# Fitting a nanobody to ribosomal protein L18

A surface that mixes oily and charged groups poses an awkward chemical problem: a binder must shield the nonpolar patches from water without stranding the polar groups beside them. The site considered here, on 50S ribosomal protein L18 from Auxenochlorella protothecoides, was such a surface, with aromatic and aliphatic side chains on its strands and polar ones in the adjoining loops.

Target sequence: MAGLQKVRPYQLQLFFSNKYAYAQIWKVSGDKHTVAAAASTIEKGLQEGLESTSDKGACARVAQTLAERAQAAGIDTVSWQRKPRQRFHGKVAALVTGLKEAGIKMM

Starting nanobody: EVQLVESGGGLVQAGGSLRLSCAASGSVSNIFAMGWYRQAPGKQRVVVASILSDGGTDYSNSVKGRFTISRDNAKNTVYLQMNSLKPEDTAVYYCWLLKESNEFYWGQGTQVTVSS

A model of the two together, with the target as the first chain:
């Protein structure tokens, strides 16, 4: 087995606050985690033209930007594990769907 | 390249207060934002509070009015004053930092336990 089961080195992490949506791709190497790509409506450059920085439209903007940054960093595949109480609808669905539509593979 | 060290966690009675600190070191120029998230046992991670370099703040609804985030730019340190603590505030609290280059960092976390 090459690479000691490094099947999923990139993990998608989603976070939401009242004002902002955050999406990050973590690179996991042993017990070390680093942020390999990130996008959030906390960034001034992602806020232009948005009615809200925390709704489904904001999540679509975050997804588009994160996909661009991930691809520029050579990341085409991420793992995302829905938490037991996290529903796949609304903001989460907009973000995940936006990443898939932009060409990021989800495993 | 950036290290974040949280402190101030512990055990406290409901209604009590704690102040968390997070000091950033290493390549700490051009910090755009710092903040906190928390993760309770068996639950997903959620953002608690954020503060921008210009002083703008944001809070989750569950802590608004009870928690105050503040920042000492000279020390590259962010604080979370947590008042009127409730058992549901029990979690590991993680500091985070976002540089203007969009590099994002996390701390190791500090445990906060609120007993009834």
């Amino acid at each position: 087995m090459a690479g000691l089961q490094k099947v999923r080195p990139y993990q998608l992490q989603l976070f939401f606050s009242n004002k902002y949506a955050y999406a990050q791709i973590w690179k996991v190497s042993g017990d070390k985690h680093t942020v390999a790509a990130a996008a959030s409506t906390i960034e001034k450059g992602l806020q232009e033209g948005l009615e809200s920085t925390s709704d489904k439209g904001a999540c679509a903007r975050v997804a588009q930007t994160l996909a661009e940054r991930a691809q520029a960093a050579g990341i085409d595949t991420v793992s995302w594990q829905r938490k037991p109480r996290q529903r796949f609808h609304g903001k989460v669905a907009a973000l995940v769907t936006g990443l898939k539509e932009a060409g990021i593979k989800m495993m | 390249e950036v290290q974040l060290v949280e402190s101030g966690g512990g055990l406290v009675q409901a209604g009590g207060s704690l102040r968390l600190s997070c000091a950033a070191s290493g390549s700490v120029s051009n910090i755009f934002a710092m903040g906190w998230y928390r993760q309770a046992p068996g639950k997903q991670r959620v953002v608690v509070a954020s503060i921008l370099s210009d002083g703008g703040t944001d809070y989750s609804n569950s802590v608004k009015g009870r928690f105050t985030i503040s920042r000492d730019n000279a020390k590259n340190t962010v604080y979370l004053q947590m008042n009127s603590l409730k058992p549901e505030d029990t979690a590991v609290y993680y500091c985070w930092l976002l540089k203007e280059s969009n590099e994002f960092y996390w701390g190791q976390g500090t445990q906060v336990t609120v007993s009834s």

All structures and binding effects described here were computed, and none was measured. Each mutant was built on and compared with the parent, meaning the best design up to that point. Edits always refer to the nanobody, and numbering runs sequentially along each chain, without an antibody scheme.

## CDR3 and CDR2 of the starting nanobody

Phe104→Val, in CDR3, came out behind in the prediction. Neither the starting design nor this mutant could be placed reliably on the target, so no contact explained the cost of trading the ring for a small branched side chain.

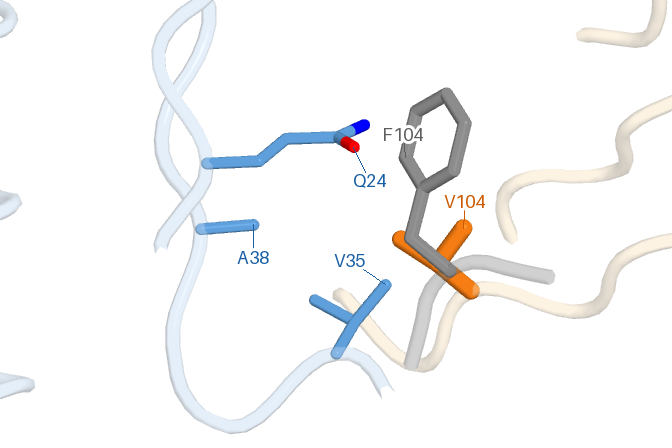
Phe104→Val with target Gln24, Val35 and Ala38; close-ups show the old side chain in gray, the new one in orange and target residues in blue. These views use one predicted model apiece and draw its polar contacts as dashes; some don't hold up in repeat predictions, and the text doesn't count them.

The prediction also put Asp58→His, in CDR2, behind. An imidazole replaced the carboxylate, but the placement stayed too uncertain to interpret.

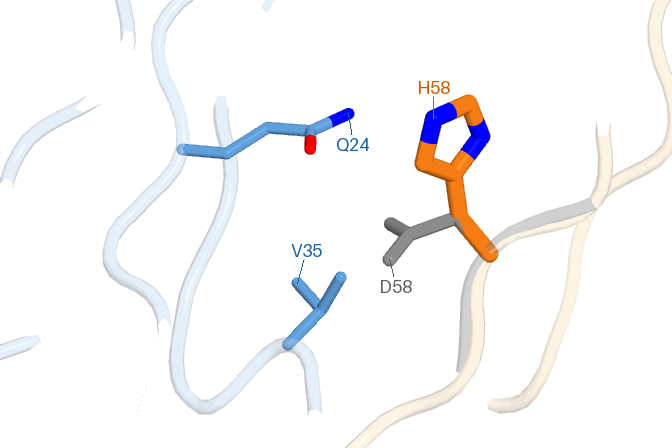
Asp58→His with target Gln24 and Val35, the old binder laid onto the new pose.

Asp58→Val likewise came out behind. Making this position nonpolar gave no dependable binding mode either, and the starting design remained the parent.

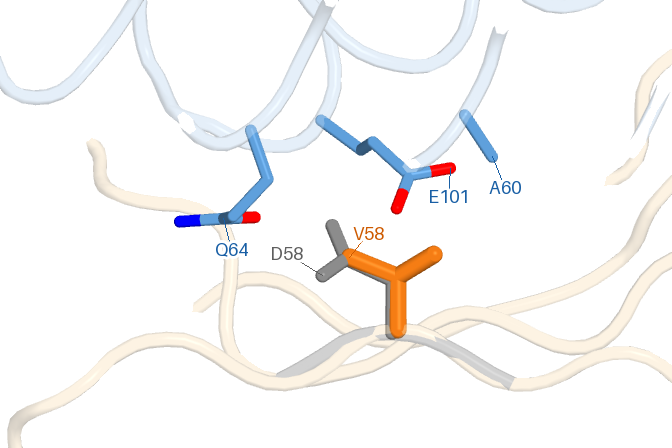
Asp58→Val with target Ala60, Gln64 and Glu101, the old binder laid onto the new pose.

## CDR1 and CDR3 around target Ile42, Glu43 and Arg69

Phe32→Leu + Trp96→Ser came out far ahead in the prediction and became the parent. A well-defined complex now appeared, with Leu32 of CDR1 resting against target Ile42 and Glu43, while Ser96, at the base of CDR3, made no persistent target contact. Leucine plausibly suited the aliphatic Ile42, and removing tryptophan may have reshaped CDR3, but neither edit could be credited alone.

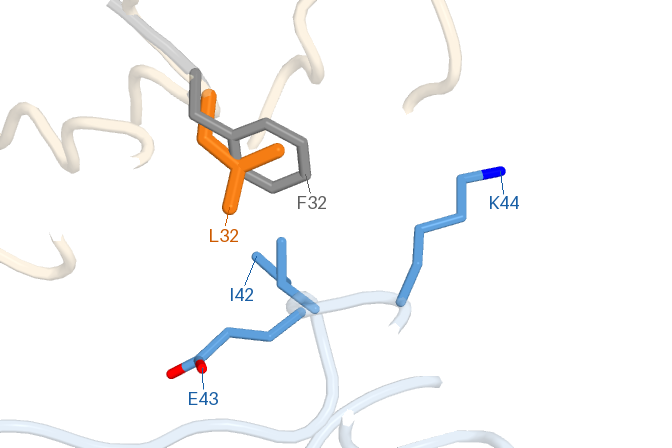
Phe32→Leu with target Ile42, Glu43 and Lys44.

Ser101→Tyr, in CDR3, fell far behind in the prediction. Neither side chain held on to the target, yet the nanobody's Leu32 lost its contact with target Ile42 and Glu43. The large ring may have disturbed the neighboring loop indirectly.

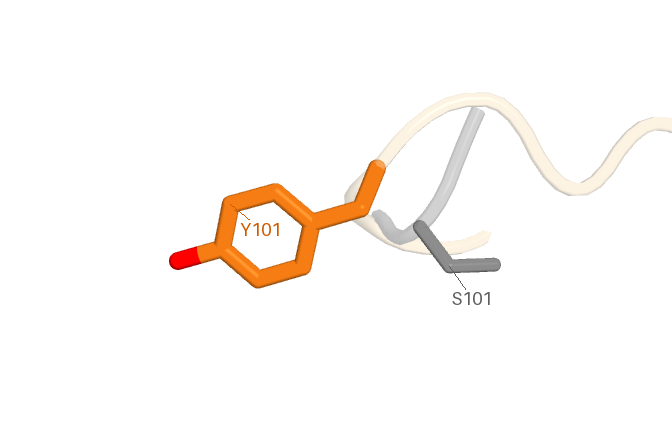
Ser101→Tyr, with no target residue close enough to draw.

With Asn102→Gly, the next position in CDR3, the mutant came out ahead and was carried forward. Asparagine had leaned on target Arg69, whereas glycine only grazed Ala38, Glu43 and Arg69, and the nanobody's Trp106 lost touch with target His33. Since contact was given up, the predicted gain may have come from relieved crowding or a freer backbone.

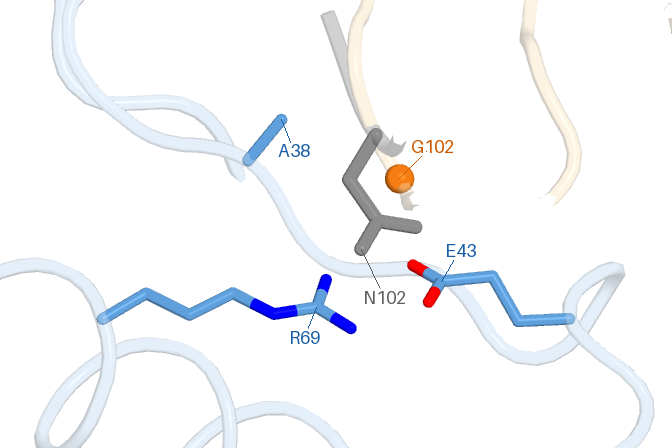
Asn102→Gly with target Ala38, Glu43 and Arg69.

## The target's strands and the loops beside them

Phe104→Tyr came out far behind in the prediction. Phenylalanine had lain against target Gln24 and Val35, while tyrosine met Val35 and Ala38. The nanobody's Trp106 also lost its contact with target Phe15 and its hydrogen bond to Gln24, suggesting that the added hydroxyl shifted this part of the interface.

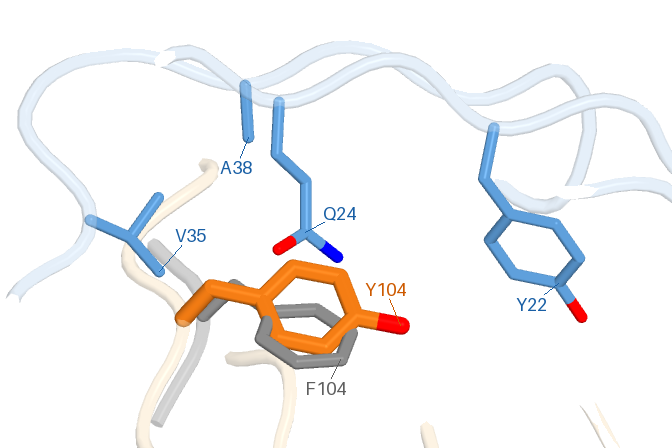
Phe104→Tyr with target Tyr22, Gln24, Val35 and Ala38.

Leu32→Phe + Asp58→Asn also finished far behind. In the parent, Leu32 covered target Ile42 and Glu43, while Asp58 hydrogen-bonded to target Ser17 and the Lys19 backbone and lay against Lys19 and Tyr20. The mutant had no trustworthy placement, and this pair alone could not show which edit was responsible.

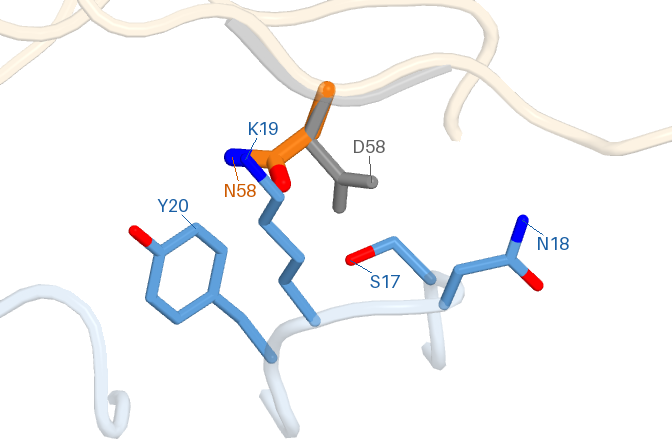
Asp58→Asn with target Ser17, Asn18, Lys19 and Tyr20, the mutant laid onto the parent's pose.

The prediction placed Leu32→Gly behind the parent. Glycine kept no lasting hold on target Ile42 or Glu43, which suggested that leucine contributed by burying nonpolar surface there.

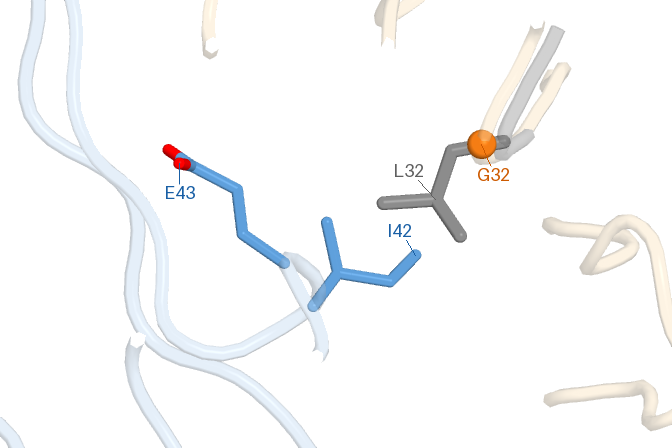
Leu32→Gly with target Ile42 and Glu43.

Gly102→Met dropped far behind in the prediction. Methionine pressed against target Glu43 and Arg69, which glycine had only brushed, but the nanobody's Leu32, Ala33 and Leu98 all came away from target Ile42. A long side chain here seemed to prop the binder off that hydrophobic patch, in keeping with glycine's advantage over asparagine.

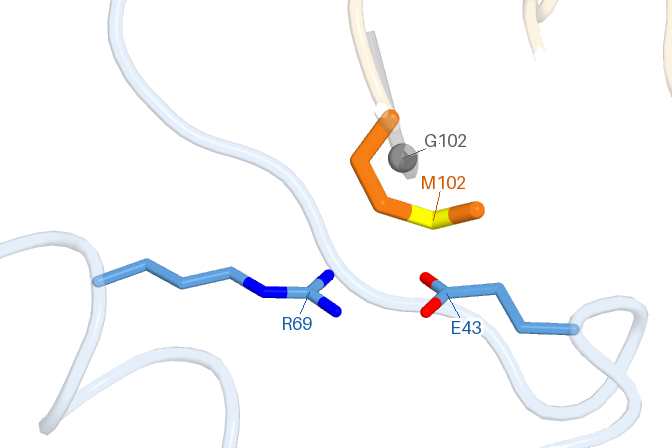
Gly102→Met with target Glu43 and Arg69.

Ser50→Phe + Gly102→Pro came out far behind, and the modelled complex became unreliable. Ser50 of CDR2 had just reached target Tyr22, and Gly102 had skimmed Ala38, Glu43 and Arg69. Either a crowding ring or proline's restricted backbone could have spoiled the fit.

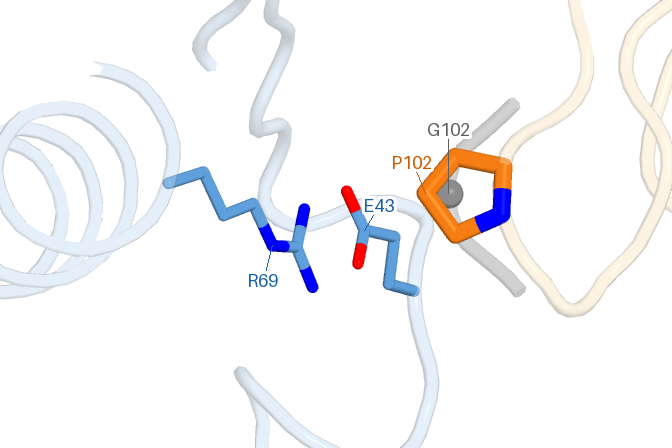
Gly102→Pro with target Glu43 and Arg69.

For Phe104→Ile, the prediction put the mutant far behind. Isoleucine touched target Gln24 and Val35 just as phenylalanine had, so the contacts did not explain the result. Hydrophobicity alone was evidently not enough here.

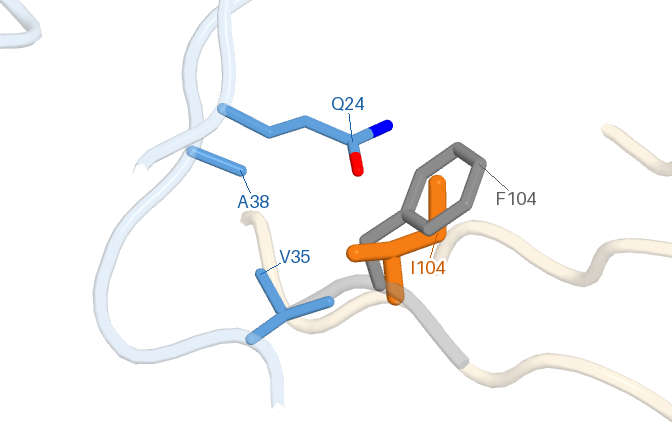
Phe104→Ile with target Gln24, Val35 and Ala38.

## CDR2 at the edge of the site

Asp54→Trp came out behind in the prediction. Aspartate had made glancing contact with target Lys44; tryptophan found no regular partner, and the nanobody's Leu52 slipped off target Tyr20. The edit may have removed a weak charge attraction while unsettling the loop.

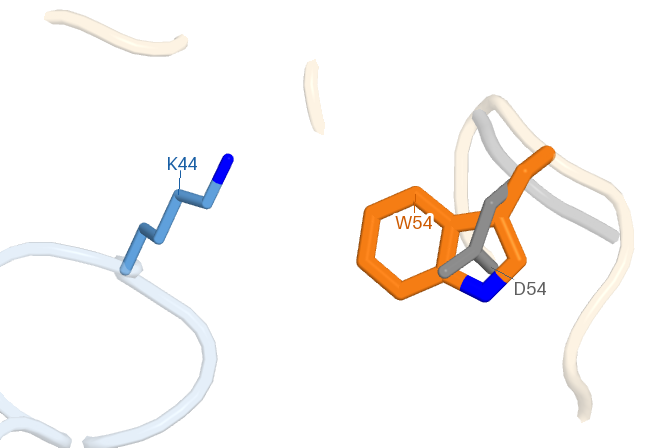
Asp54→Trp with target Lys44.

Tyr59→Arg came out about level with the parent and was not kept. Both residues hydrogen-bonded to target Asn18 through their own backbone, which probably explained why such different side chains were interchangeable.

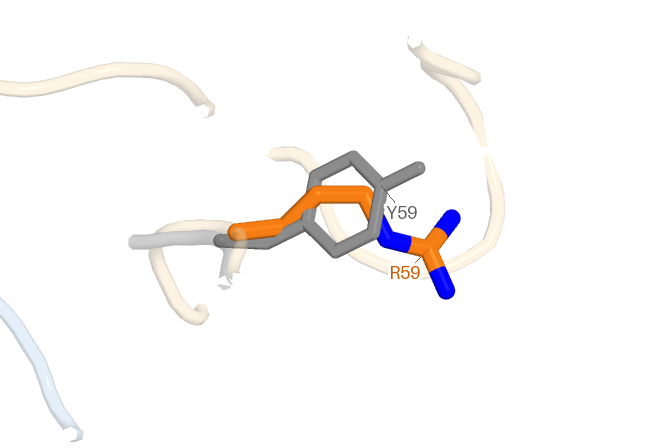
Tyr59→Arg, with no target residue close enough to draw.

## CDR3 near target Val35 and Arg69

Phe104→Val, made this time on the parent carrying Leu32, Ser96 and Gly102, came out ahead in the prediction and was carried forward. Valine sat against target Val35 and Ala38 in place of phenylalanine's Gln24 and Val35. Its compact shape may have suited those small nonpolar residues, although tyrosine had reached the same partners and the slightly larger isoleucine had fared much worse than phenylalanine. Exact fit seemed to matter, and so did context, since this edit had set back the starting design.

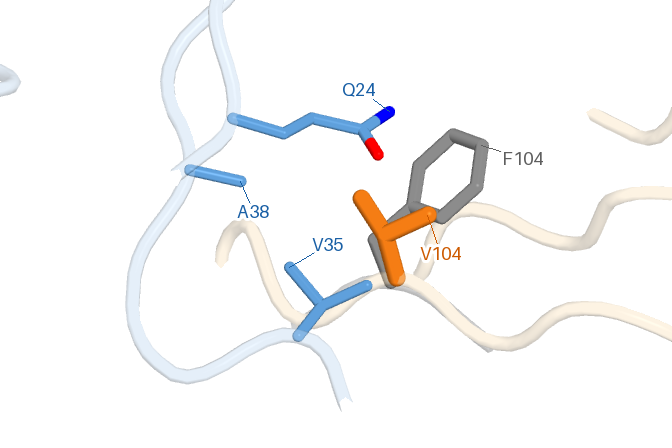
Phe104→Val with target Gln24, Val35 and Ala38.

Ser101→Ala left the prediction essentially unchanged, and serine stayed. Serine had brushed target Arg69, and alanine brushed Glu43 as well, while the nanobody's Leu98 moved from target Ile42 to Tyr22. The hydroxyl appeared dispensable; given the tyrosine result, small size probably mattered more.

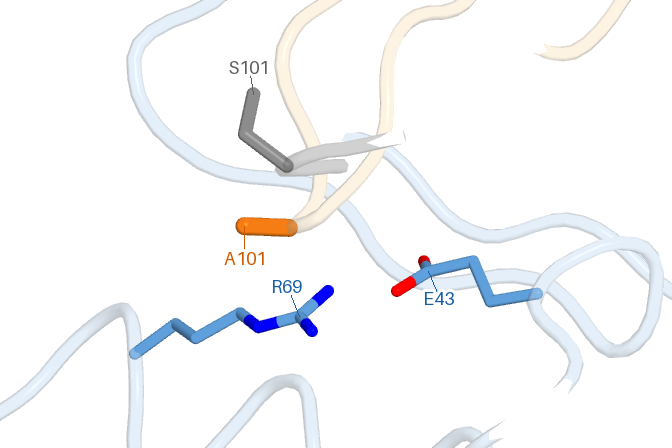
Ser101→Ala with target Glu43 and Arg69.

## CDR2 and CDR1 along target Ser17, Lys19 and Ile42

Asp58→Asn on its own came out far behind in the prediction. Aspartate had hydrogen-bonded to target Ser17 and the Lys19 backbone and rested against Lys19; with asparagine, no dependable complex remained. The two are nearly the same shape, so the negative charge, or a pair of accepting oxygens, was probably important. This edit could by itself have accounted for the earlier setback alongside Leu32→Phe.

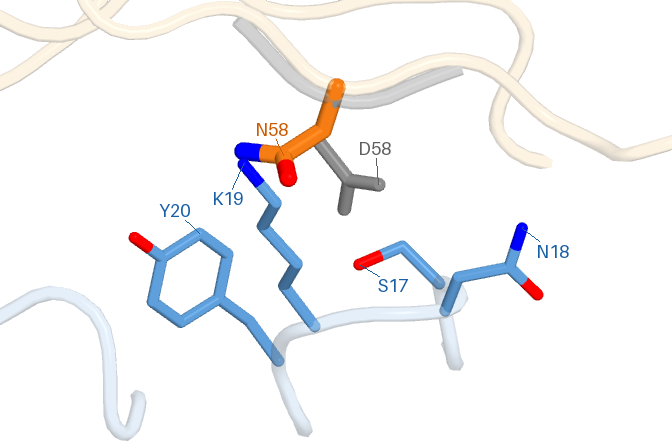
Asp58→Asn with target Ser17, Asn18, Lys19 and Tyr20, the mutant laid onto the parent's pose.

Leu32→Phe + Val104→His ended far behind the parent. Leu32 had contacted target Ile42 and Glu43, and Val104 had contacted Val35 and Ala38, but the mutant's placement was uncertain. Both edits put rings where aliphatic side chains had fitted, and their effects could not be separated.

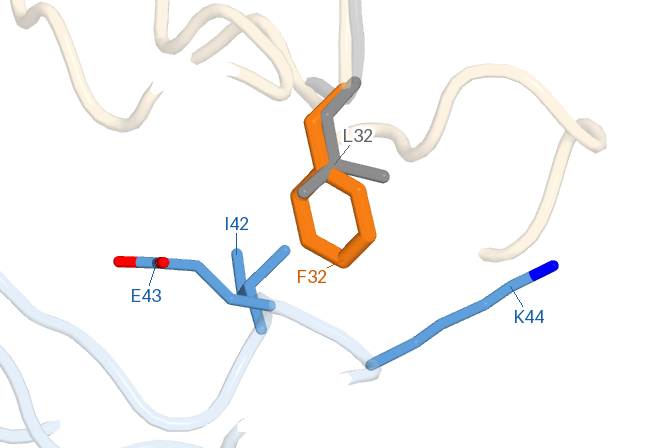
Leu32→Phe with target Ile42, Glu43 and Lys44, the mutant laid onto the parent's pose.

Leu52→Phe, in CDR2, came out far behind in the prediction. Leucine had nestled against target Tyr20 and Ile42, whereas phenylalanine left no well-defined binding mode. That space was probably too tight for a rigid ring.

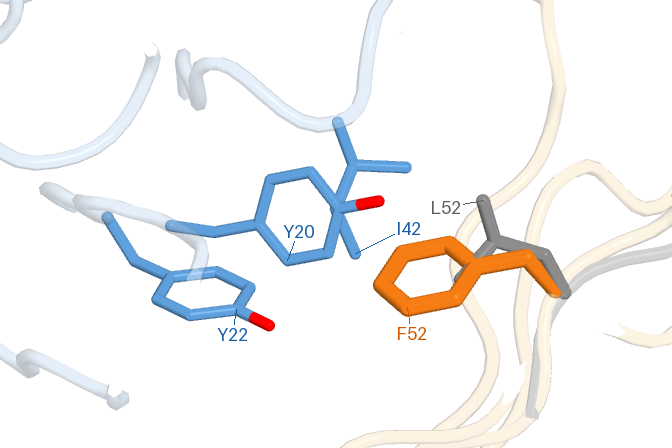
Leu52→Phe with target Tyr20, Tyr22 and Ile42, the mutant laid onto the parent's pose.

## The interface as a whole

The best design carried Phe32→Leu + Trp96→Ser + Asn102→Gly + Phe104→Val. It came out far ahead of the start in the prediction, with a confidently modelled interface.

Its sequence: EVQLVESGGGLVQAGGSLRLSCAASGSVSNILAMGWYRQAPGKQRVVVASILSDGGTDYSNSVKGRFTISRDNAKNTVYLQMNSLKPEDTAVYYCSLLKESGEVYWGQGTQVTVSS

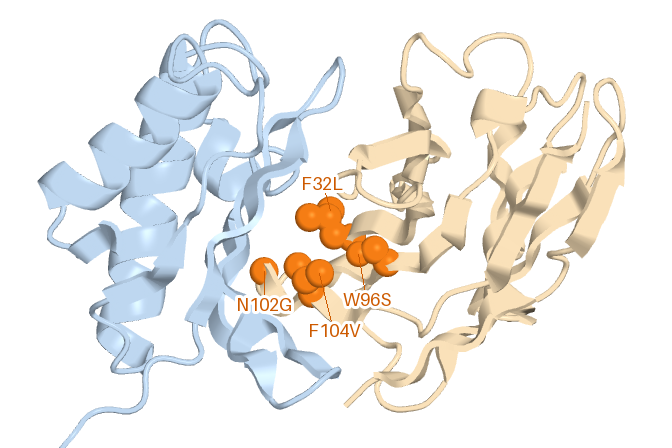
The final complex, with the target in pale blue, the binder in pale orange and the side chains that differ from the start as orange spheres.

The predictions favored aliphatic cover for target Ile42, supplied by the nanobody's Leu32, Ala33, Leu52 and Leu98, and valine at binder position 104 against target Val35 and Ala38. At the target's polar loop they favored the binder's Asp58, bonded to Ser17 and Lys19. The backbones of binder Thr57 and Tyr59 added hydrogen bonds to target Lys19 and Asn18, respectively, and binder Asn61 also bonded to Asn18.

The framework contributed too, though these positions were never varied. Its Trp106 lay against target Phe15, Trp26 and His33 and hydrogen-bonded to Gln24, while its Tyr37 and Arg45 also met target Phe15.

Facing target Glu43 and Arg69, the predictions favored very little side chain: glycine at binder position 102, and serine or alanine at 101. They disfavored neutralizing Asp58, stripping Leu32 to glycine, putting tyrosine or isoleucine at 104, and adding bulk at 52, 54, 101 or 102. Overall, they favored a binder with closely fitted aliphatic groups and a well-placed carboxylate, kept free of large side chains that could disturb that fit.